# Substitutions at the interface of a minibinder with a HAD-superfamily hydrolase

A tryptophan near the target's N terminus was the most distinctive residue of this site, which also took in helical surfaces and neighboring loops. The target was a subfamily IB HAD-superfamily hydrolase from Alteromonadales, and its partner was a 77-residue minibinder. All complexes were modeled, and all binding outcomes were predicted from them rather than measured.

Target sequence: MWQHNLVTTKPCAFFDVDNTLISIKSMFSFMNYLQRESNLISAELIDEVDVKLKYLFAESTPREHINEYYYSLFNGISVNALVKEAQAWYLSVCGQADFFHQHTLARLRHHQEEGYNIVFVSGSGLAMLLPLAEQLNVNAILCAPQTKAGGKYMGTLYDLPCIGEGKAHYIRRFFQQFDNADVSEISVAYGDDISDFPMLDSVGKGCLVNPEDKTLLANKTKYFSVLTAGVVR

Starting binder sequence: MSREAFIDSLRAALAAAFPFSDEELDEILANISKQPMPSEGKFSLYEYENADGTIDFYVSKKADGRLFIIVQRILND

Here is the predicted structure of the unmutated complex.
Amino acid sequence: MWQHNLVTTKPCAFFDVDNTLISIKSMFSFMNYLQRESNLISAELIDEVDVKLKYLFAESTPREHINEYYYSLFNGISVNALVKEAQAWYLSVCGQADFFHQHTLARLRHHQEEGYNIVFVSGSGLAMLLPLAEQLNVNAILCAPQTKAGGKYMGTLYDLPCIGEGKAHYIRRFFQQFDNADVSEISVAYGDDISDFPMLDSVGKGCLVNPEDKTLLANKTKYFSVLTAGVVR
Amino acid sequence: MSREAFIDSLRAALAAAFPFSDEELDEILANISKQPMPSEGKFSLYEYENADGTIDFYVSKKADGRLFIIVQRILND
């Protein structure tokens, strides 16, 4: 749990990041950047991890296990060095056309104006999320709980992947800091996929952003509002 | 930004975000005051360890001199 300027008397707006707020998948975009633009991790290790990830996807491995495996890439890597590389990566991608889903960003800014705590909820690690969190001035980040020792990543997670039920787990724990016992009922959440349903169910107002047809057909969809991406002109 | 202004800003931000005691803040800030200042537009990691656990601070200085601070507390068990 990572916090900046939390206001425990106000509700929260939780945002899934990839495909909800931004148009890219951060973990794979960052891995691609590390292979092409950086010497921090050997190209051979990155290739090995990429091949294994493709195999795990082909075998329909649960997303939680795929997420855990991805972080093995950073075993023995300096935390400070990875934060620095992730900032360089973010600068290389954040300027592309359509980087933000503008309707989702507009909701985020509207909630900020209302005094809501803005909270990221992502399977990505903190290093990848920091530059975006600074840019948007978010209040907290719920993300992959990467194990660290002696200023280095250990290649493992010390708690649940921030995926599916893991997202709901972190949101429930996060709410324990709030003064109002009903904070969840007045809070909102934004996600794009069936895997986000546990998060959307954790708050009084869940919203699906640009959902695929199969997500709209899911039985729980009737309890969520829908936000479609607008045409940017 | 002077080191004193940085430490004062950091103390205010930590006190607002977490229920630290004055003694805890004094120890944390004494440790961080010995480390390099954050550069504009770059994140710096500060780490404080005690018998109870580890506190990590990710600090960026904005162009207007305000700090963006993310704090993680990891308790030993």
């Amino acid at each position: 749990m990572w916090q900046h300027n939390l206001v425990t008397t106000k509700p929260c707006a939780f945002f899934d990041v990839d495909n909800t707020l931004i148009s890219i998948k951060s973990m794979f975009s960052f891995m691609n950047y590390l292979q092409r633009e950086s010497n921090l991790i050997s190209a051979e290790l990155i290739d090995e991890v990429d091949v294994k990830l493709k195999y795990l996807f082909a075998e329909s491995t649960p997303r939680e296990h795929i997420n855990e495996y991805y972080y093995s890439l950073f075993n023995g890597i300096s935390v400070n060095a990875l934060v620095k590389e992730a900032q360089a990566w973010y600068l290389s991608v954040c300027g592309q056309a359509d980087f933000f889903h503008q309707h989702t960003l507009a909701r985020l800014r509207h909630h900020q104006e209302e005094g809501y705590n803005i909270v990221f909820v992502s399977g990505s690690g903190l290093a990848m999320l920091l530059p975006l969190a600074e840019q948007l001035n978010v209040n907290a980040i719920l993300c992959a709980p990467q194990t660290k020792a002696g200023g280095k990543y250990m290649g493992t997670l010390y708690d649940l992947p921030c995926i599916g039920e893991g997202k709901a787990h972190y949101i429930r724990r996060f709410f324990q800091q709030f003064d109002n016992a009903d904070v969840s009922e007045i809070s909102v959440a934004y996600g794009d996929d069936i895997s986000d349903f546990p998060m959307l169910d954790s708050v009084g107002k869940g919203c699906l952003v640009n959902p695929e047809d199969k997500t709209l057909l899911a039985n729980k969809t009737k309890y969520f509002s829908v936000l479609t991406a607008g045409v940017v002109r | 930004m002077s080191r004193e202004a940085f430490i004062d800003s950091l103390r205010a931000a930590l006190a607002a975000a977490f229920p630290f005691s004055d003694e805890e803040l004094d120890e944390i800030l004494a440790n961080i005051s010995k480390q390099p200042m954050p550069s504009e537009g770059k994140f710096s990691l500060y780490e404080y360890e005690n018998a109870d656990g580890t506190i990590d601070f990710y600090v960026s200085k904005k162009a207007d001199g305000r700090l963006f601070i993310i704090v993680q507390r990891i308790l030993n068990d």

The binder approached the target mainly through three strands. Each variant was made from, and compared with, the current lead, meaning the best design up to that point.

## The second and third strands

The first variant was Asp56Lys + Tyr58Leu, in the second strand. Binder Asp56 had formed a salt bridge with target Lys148, while Tyr58 had hydrogen-bonded to that lysine and rested against target Val83, Leu126 and Leu130. Compared with the starting design, the variant showed a large loss of predicted affinity. No reliable binding mode emerged. Charge repulsion and reduced hydrophobic coverage were plausible causes that could not be separated.

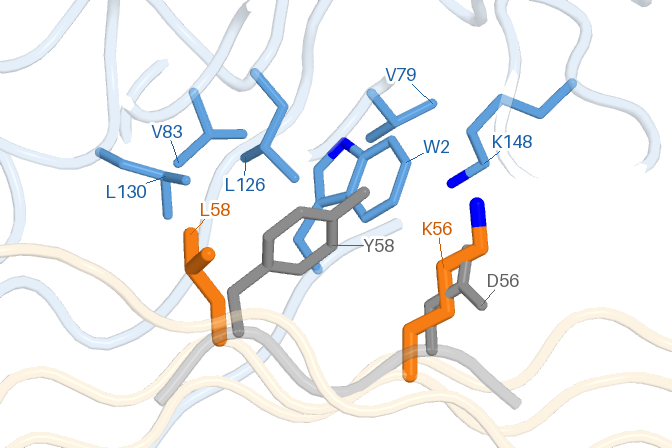
Asp56Lys + Tyr58Leu overlaid on the earlier pose, with old side chains gray, new ones orange and target residues, including Leu130 and Lys148, blue. Each close-up shows one of several predicted models, with close polar atoms joined by dashes; a bond that most other predictions lack is treated as absent in the text.

Ile70Met changed a third-strand residue that lay against target Trp2, Leu130 and Ile141. With this substitution, predicted binding improved, and the variant became the current lead. Methionine kept those contacts and added target Gln3 and His4, although binder Leu45 lost its packing against target Val79. The longer, flexible side chain probably fitted the space better.

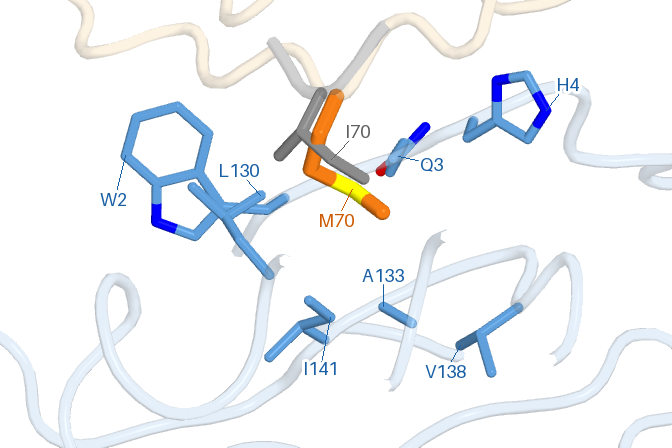
Ile70Met among target Trp2, Gln3, His4, Leu130 and Ile141.

Met70Tyr placed a ring at the same position, where methionine touched target Trp2, Gln3, His4, Leu130 and Ile141. The substitution compromised predicted affinity. Tyrosine retained these neighbors, reached target Ala133 and hydrogen-bonded to the backbone of target Val138. The contacts did not explain the loss, though a rigid ring may have been harder to accommodate.

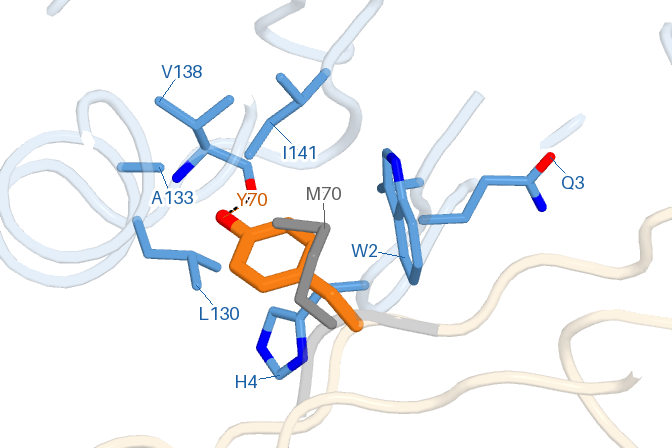
Met70Tyr with target Trp2, Leu130, Ala133 and Val138.

Ile69Leu + Val71Ile altered binder residues whose backbones hydrogen-bonded to target His4 and Gln3, respectively. Relative to the current lead, predicted affinity was essentially unchanged, and the pair was not retained. Both bonds persisted, as might be expected of main-chain interactions. Ile71 gained packing against target Gln3 while binder Phe18 lost it, and binder Leu45 picked up target Val79 and Asn80.

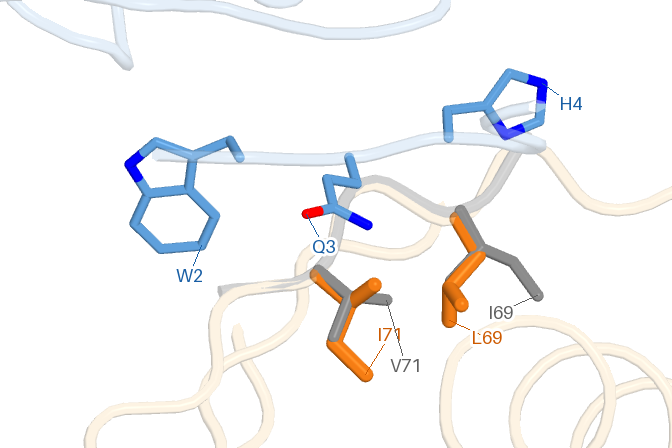
Ile69Leu + Val71Ile beside target Trp2, Gln3 and His4.

## Around target Glu134

Ser60Tyr + Lys62Arg modified the second strand, where Ser60 hydrogen-bonded to target Glu134 and Lys62 only grazed target Glu134 and Asn137. With both substitutions, modeled binding improved, and they were carried forward. Tyr60 lay against the glutamate, while Arg62 formed a salt bridge with it and hydrogen-bonded to its backbone and to Asn137. Aromatic packing and arginine's capacity to engage several acceptors may both have helped.

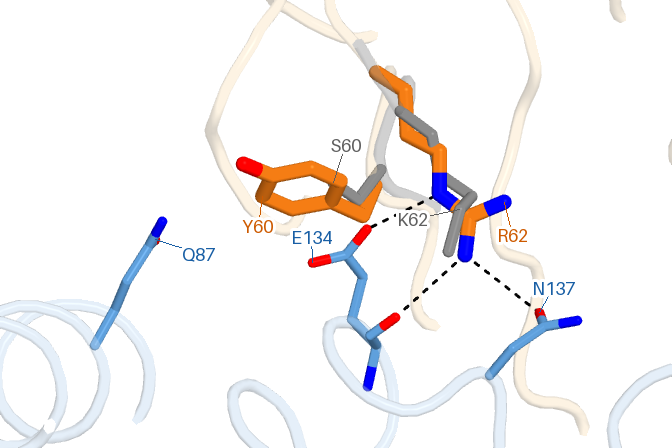
Ser60Tyr + Lys62Arg with target Gln87, Glu134 and Asn137.

## The third strand and the target's N terminus

Phe68Ile + Met70Leu replaced the binder ring touching target His4, Ala133, Glu134 and Asn137, together with the methionine beside target Trp2, Leu130 and Ile141. Against the current lead, this variant showed a large drop in computed affinity. It could not be placed confidently on the target. Shorter, branched side chains may have filled the site poorly, but neither substitution was examined alone.

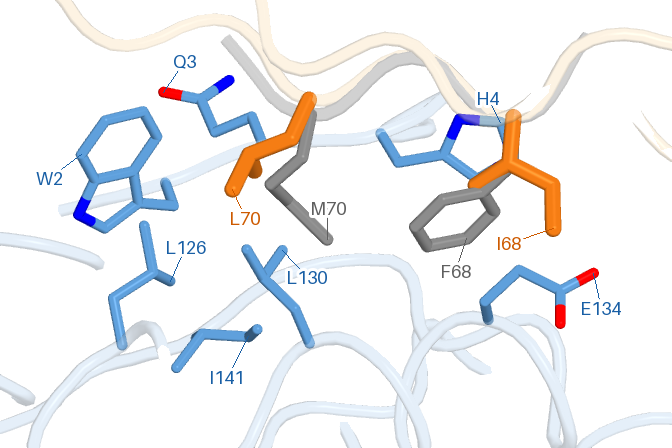
Phe68Ile + Met70Leu superimposed on the earlier pose, near target Trp2, His4, Leu130 and Glu134.

Val71Asn changed the binder residue that paired, backbone to backbone, with target Gln3. With asparagine there, predicted binding weakened sharply, and no dependable complex was obtained. Valine and the tolerated isoleucine are nonpolar and favor extended strands, so asparagine may have destabilized the conformation needed for pairing.

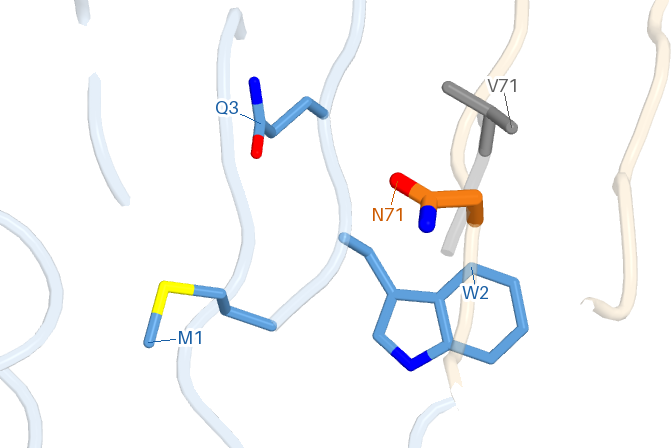
Val71Asn overlaid on the earlier pose beside target Met1, Trp2 and Gln3.

Met70Ser shortened the side chain spanning target Trp2, Gln3, His4, Leu130 and Ile141. The substitution severely compromised predicted affinity. Serine only brushed Trp2, Gln3 and Leu130, and binder Asp56 lost its packing against Trp2. New hydrogen bonds from binder Tyr58 and Gln72 to target Lys148 apparently could not compensate for the vacated hydrophobic space.

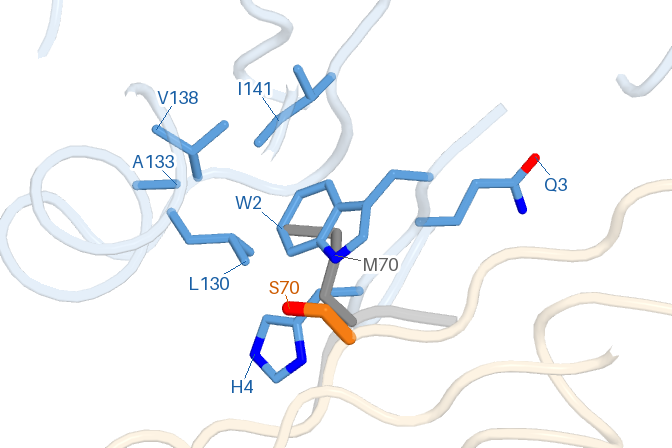
Met70Ser among target Trp2, Gln3, Leu130 and Ile141.

Phe68Gln put an amide in place of the ring contacting target His4, Ala133, Glu134 and Asn137. Compared with the current lead, the variant had far lower predicted affinity. Its position on the target was uncertain, suggesting that nonpolar bulk here helped to seat the strand.

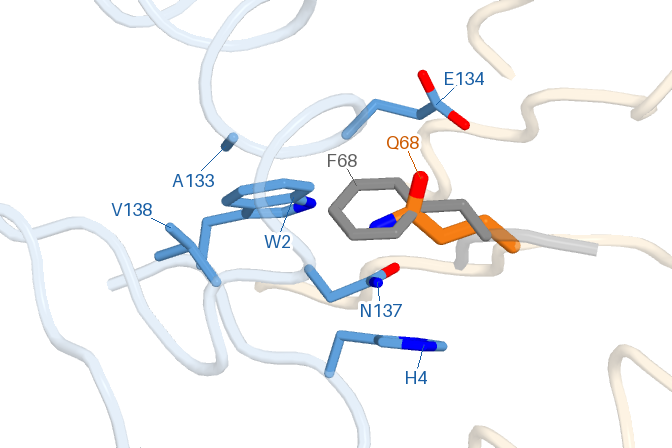
Phe68Gln with target His4, Ala133, Glu134 and Asn137.

## The loop bearing target Tyr158

Ile74Leu lay farther along the third strand, where isoleucine made only glancing contact with target Tyr158. With leucine, predicted binding improved, and this variant became the current lead. Leu74 packed against the tyrosine. Because the two side chains are isomers, the gain probably reflected shape, with leucine's more distant branch point reaching the ring better.

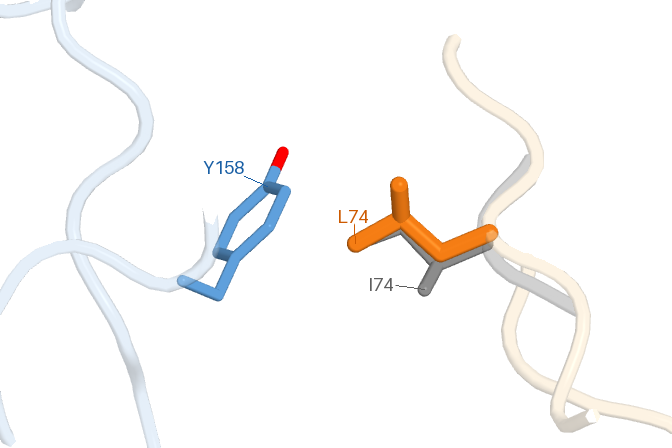
Ile74Leu beside target Tyr158.

## The target's helical face

Leu45Met changed a first-strand residue that scarcely reached target Val79 and Asn80. The substitution left predicted affinity about the same and was not kept. Met45 did settle against Val79, but this apparently peripheral contact seemed to add little.

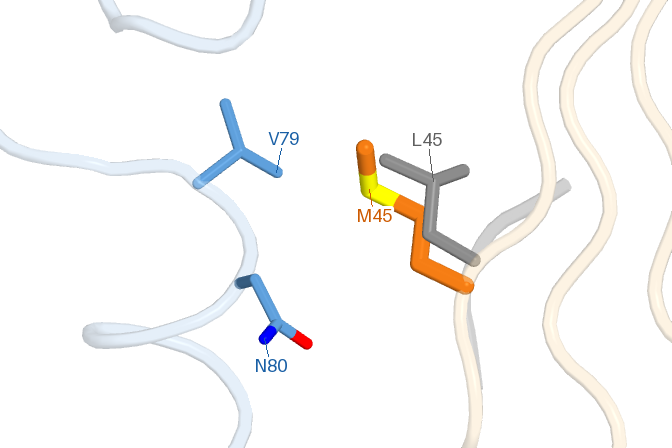
Leu45Met near target Val79 and Asn80.

Phe43Tyr added a hydroxyl to the binder ring lying on target Leu130, Pro131 and Glu134. The variant showed no appreciable change in computed affinity from the current lead, which was retained. Tyr43 contacted target Val83 and Leu130 and hydrogen-bonded to the latter's backbone. These interactions may simply have offset the packing lost at Pro131 and Glu134.

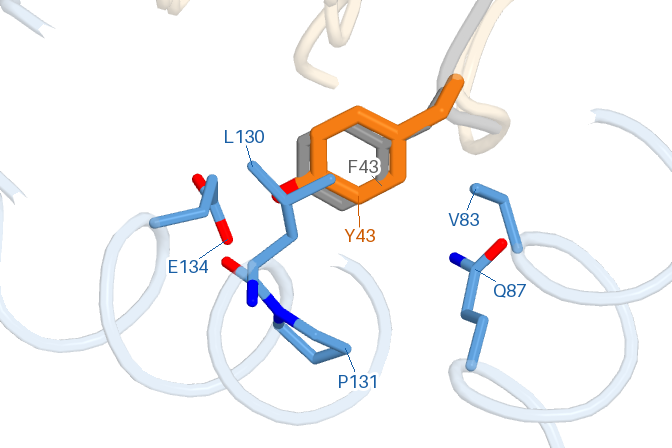
Phe43Tyr with target Val83, Leu130, Pro131 and Glu134.

Phe68Met exchanged the ring against target His4, Ala133, Glu134 and Asn137 for a flexible thioether. With it, modeled binding held steady, and phenylalanine stayed in the current lead. Met68 preserved all these contacts except Asn137, while binder Arg62 lost its bond to the Glu134 backbone. Set beside Phe68Gln, this suggested that hydrophobicity mattered more than aromaticity.

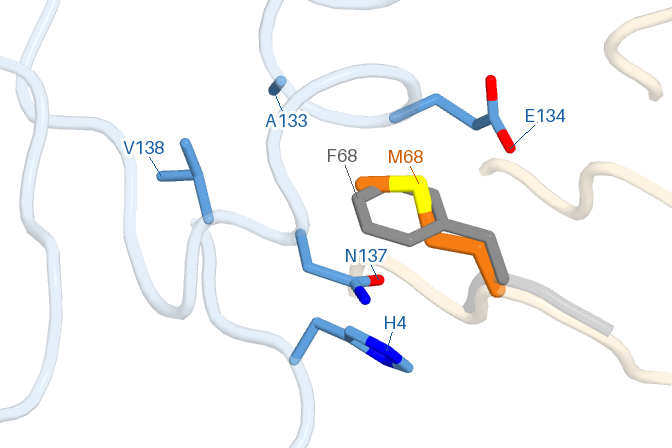
Phe68Met with target His4, Ala133, Glu134 and Asn137.

Tyr60Asn removed the binder ring resting on target Glu134. The substitution greatly reduced predicted affinity. Asn60 still touched the glutamate and also hydrogen-bonded to it, but binder Phe68 lost contact with target Asn137. Tyrosine's broad surface was probably worth more here than a hydrogen bond that water could also supply.

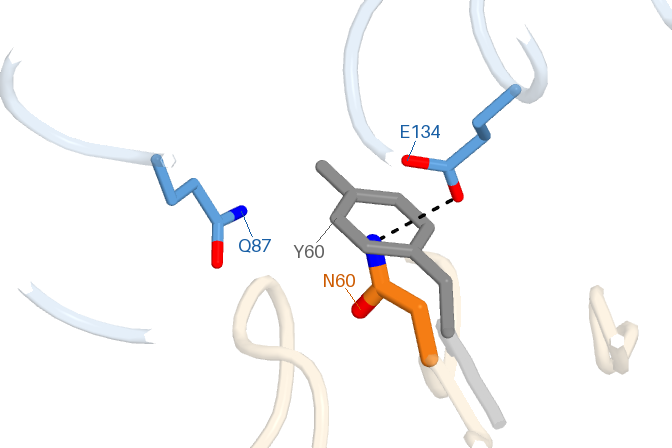
Tyr60Asn near target Gln87 and Glu134.

## Polar contacts across the strands

Gln72Glu introduced a charge where the binder's glutamine touched target Trp2 and hydrogen-bonded to target Tyr158. Relative to the current lead, the variant lost predicted affinity. Glu72 stayed against Trp2, hydrogen-bonded to it and formed a salt bridge with target Lys148, but the Tyr158 bond disappeared, as did binder Asp56's contact with Trp2. These losses, or the cost of partly burying a carboxylate, may have outweighed the gains.

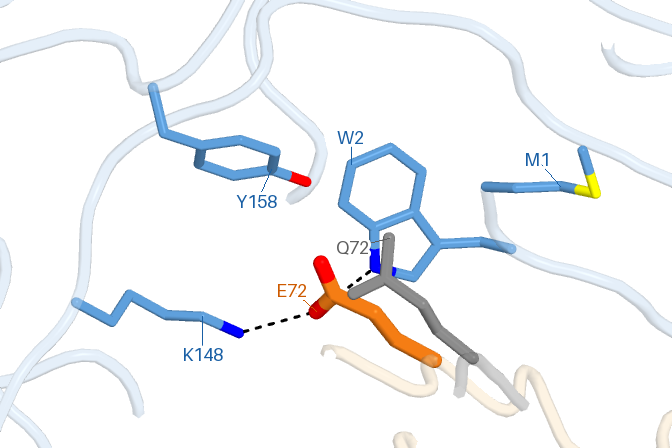
Gln72Glu among target Trp2, Lys148 and Tyr158.

Tyr60Lys + Arg62Phe replaced both the ring on target Glu134 and the arginine bonded to target Glu134 and Asn137. With this pair, predicted binding weakened. Lys60 formed a salt bridge with the glutamate and both new residues lay against it, but the arginine's hydrogen bonds were gone. The placement of the ring and the positive charge therefore seemed to matter.

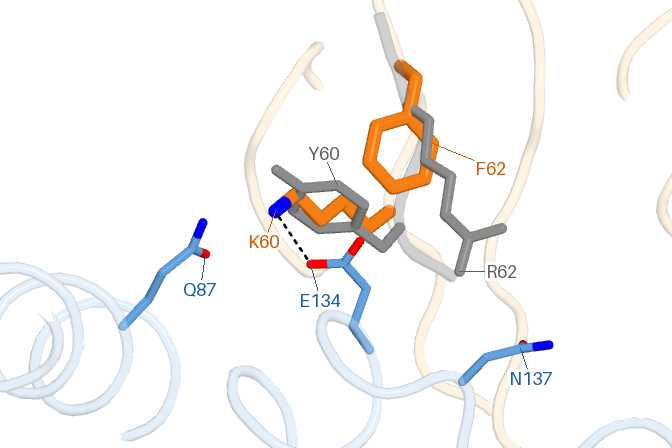
Tyr60Lys + Arg62Phe with target Gln87, Glu134 and Asn137.

Val71Arg + Gln72His altered the valine paired with target Gln3 and the glutamine contacting target Trp2 and Tyr158. Together, the substitutions severely compromised predicted affinity, and no convincing bound arrangement was found. Loss of a nonpolar, strand-favoring residue would agree with Val71Asn, although the histidine may also have contributed.

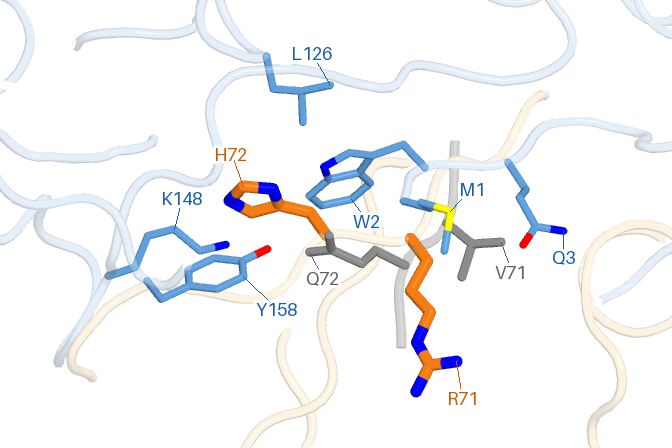
Val71Arg + Gln72His laid over the earlier pose, near target Trp2, Gln3 and Tyr158.

Gly41Lys + Glu47Ile changed the first strand, where the Gly41 backbone hydrogen-bonded to target Gln87 and Glu47 made marginal contact with target Lys148. Compared with the current lead, predicted affinity was about the same, and neither substitution was adopted. Lys41 maintained the backbone bond and Ile47 had no persistent target contact, so both side chains probably lay outside the main interface.

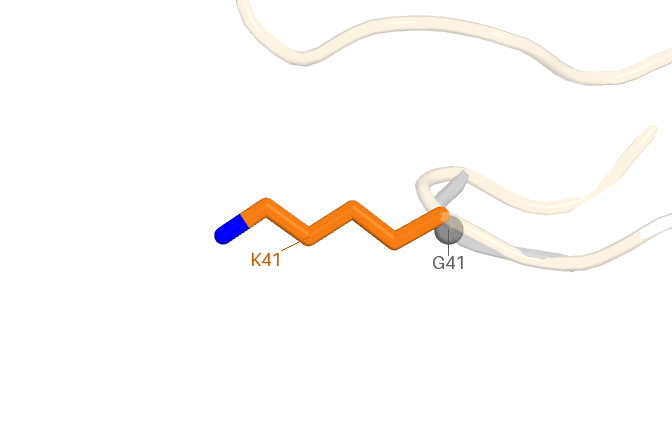
Gly41Lys, with no target residue near enough to be drawn.

## The interface as a whole

The best design overall carried Ser60Tyr + Lys62Arg + Ile70Met + Ile74Leu. It had a confidently modeled interface and was predicted to bind far better than the starting design.

Final binder sequence: MSREAFIDSLRAALAAAFPFSDEELDEILANISKQPMPSEGKFSLYEYENADGTIDFYVYKRADGRLFIMVQRLLND

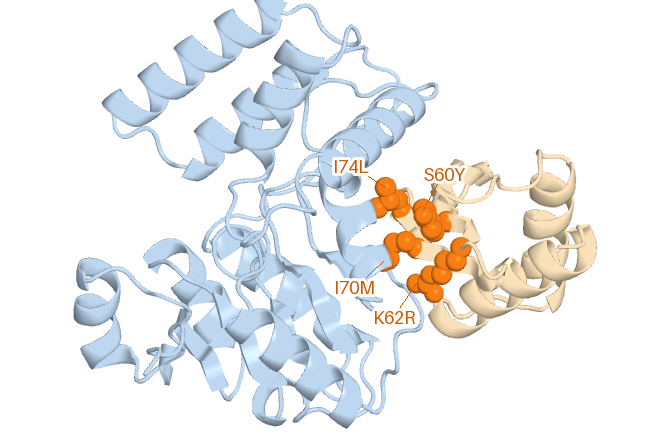
The whole final complex, with the target pale blue, the binder pale orange and side chains differing from the start as orange spheres.

The predictions favored a third strand held to target His4 and Gln3 through the backbone of binder positions 69 and 71, with valine or isoleucine at 71. Along that strand, they favored methionine at 70 between target Trp2, Leu130 and Ile141, phenylalanine or methionine at 68, neutral glutamine at 72, and leucine at 74 against target Tyr158.

On the second strand, the preferred arrangement had Tyr60 and Arg62 around target Glu134. It also retained Asp56 opposite target Lys148 and Tyr58 on the hydrophobic helical surface, although these two were only changed together. The first strand was more tolerant, accepting either phenylalanine or tyrosine at 43.

The models disfavored serine or tyrosine at binder position 70, amide side chains at 60, 68 or 71, and a negative charge at 72. Added hydrogen bonds and salt bridges did not reliably improve predicted binding, particularly when they came at the expense of well-fitted nonpolar packing.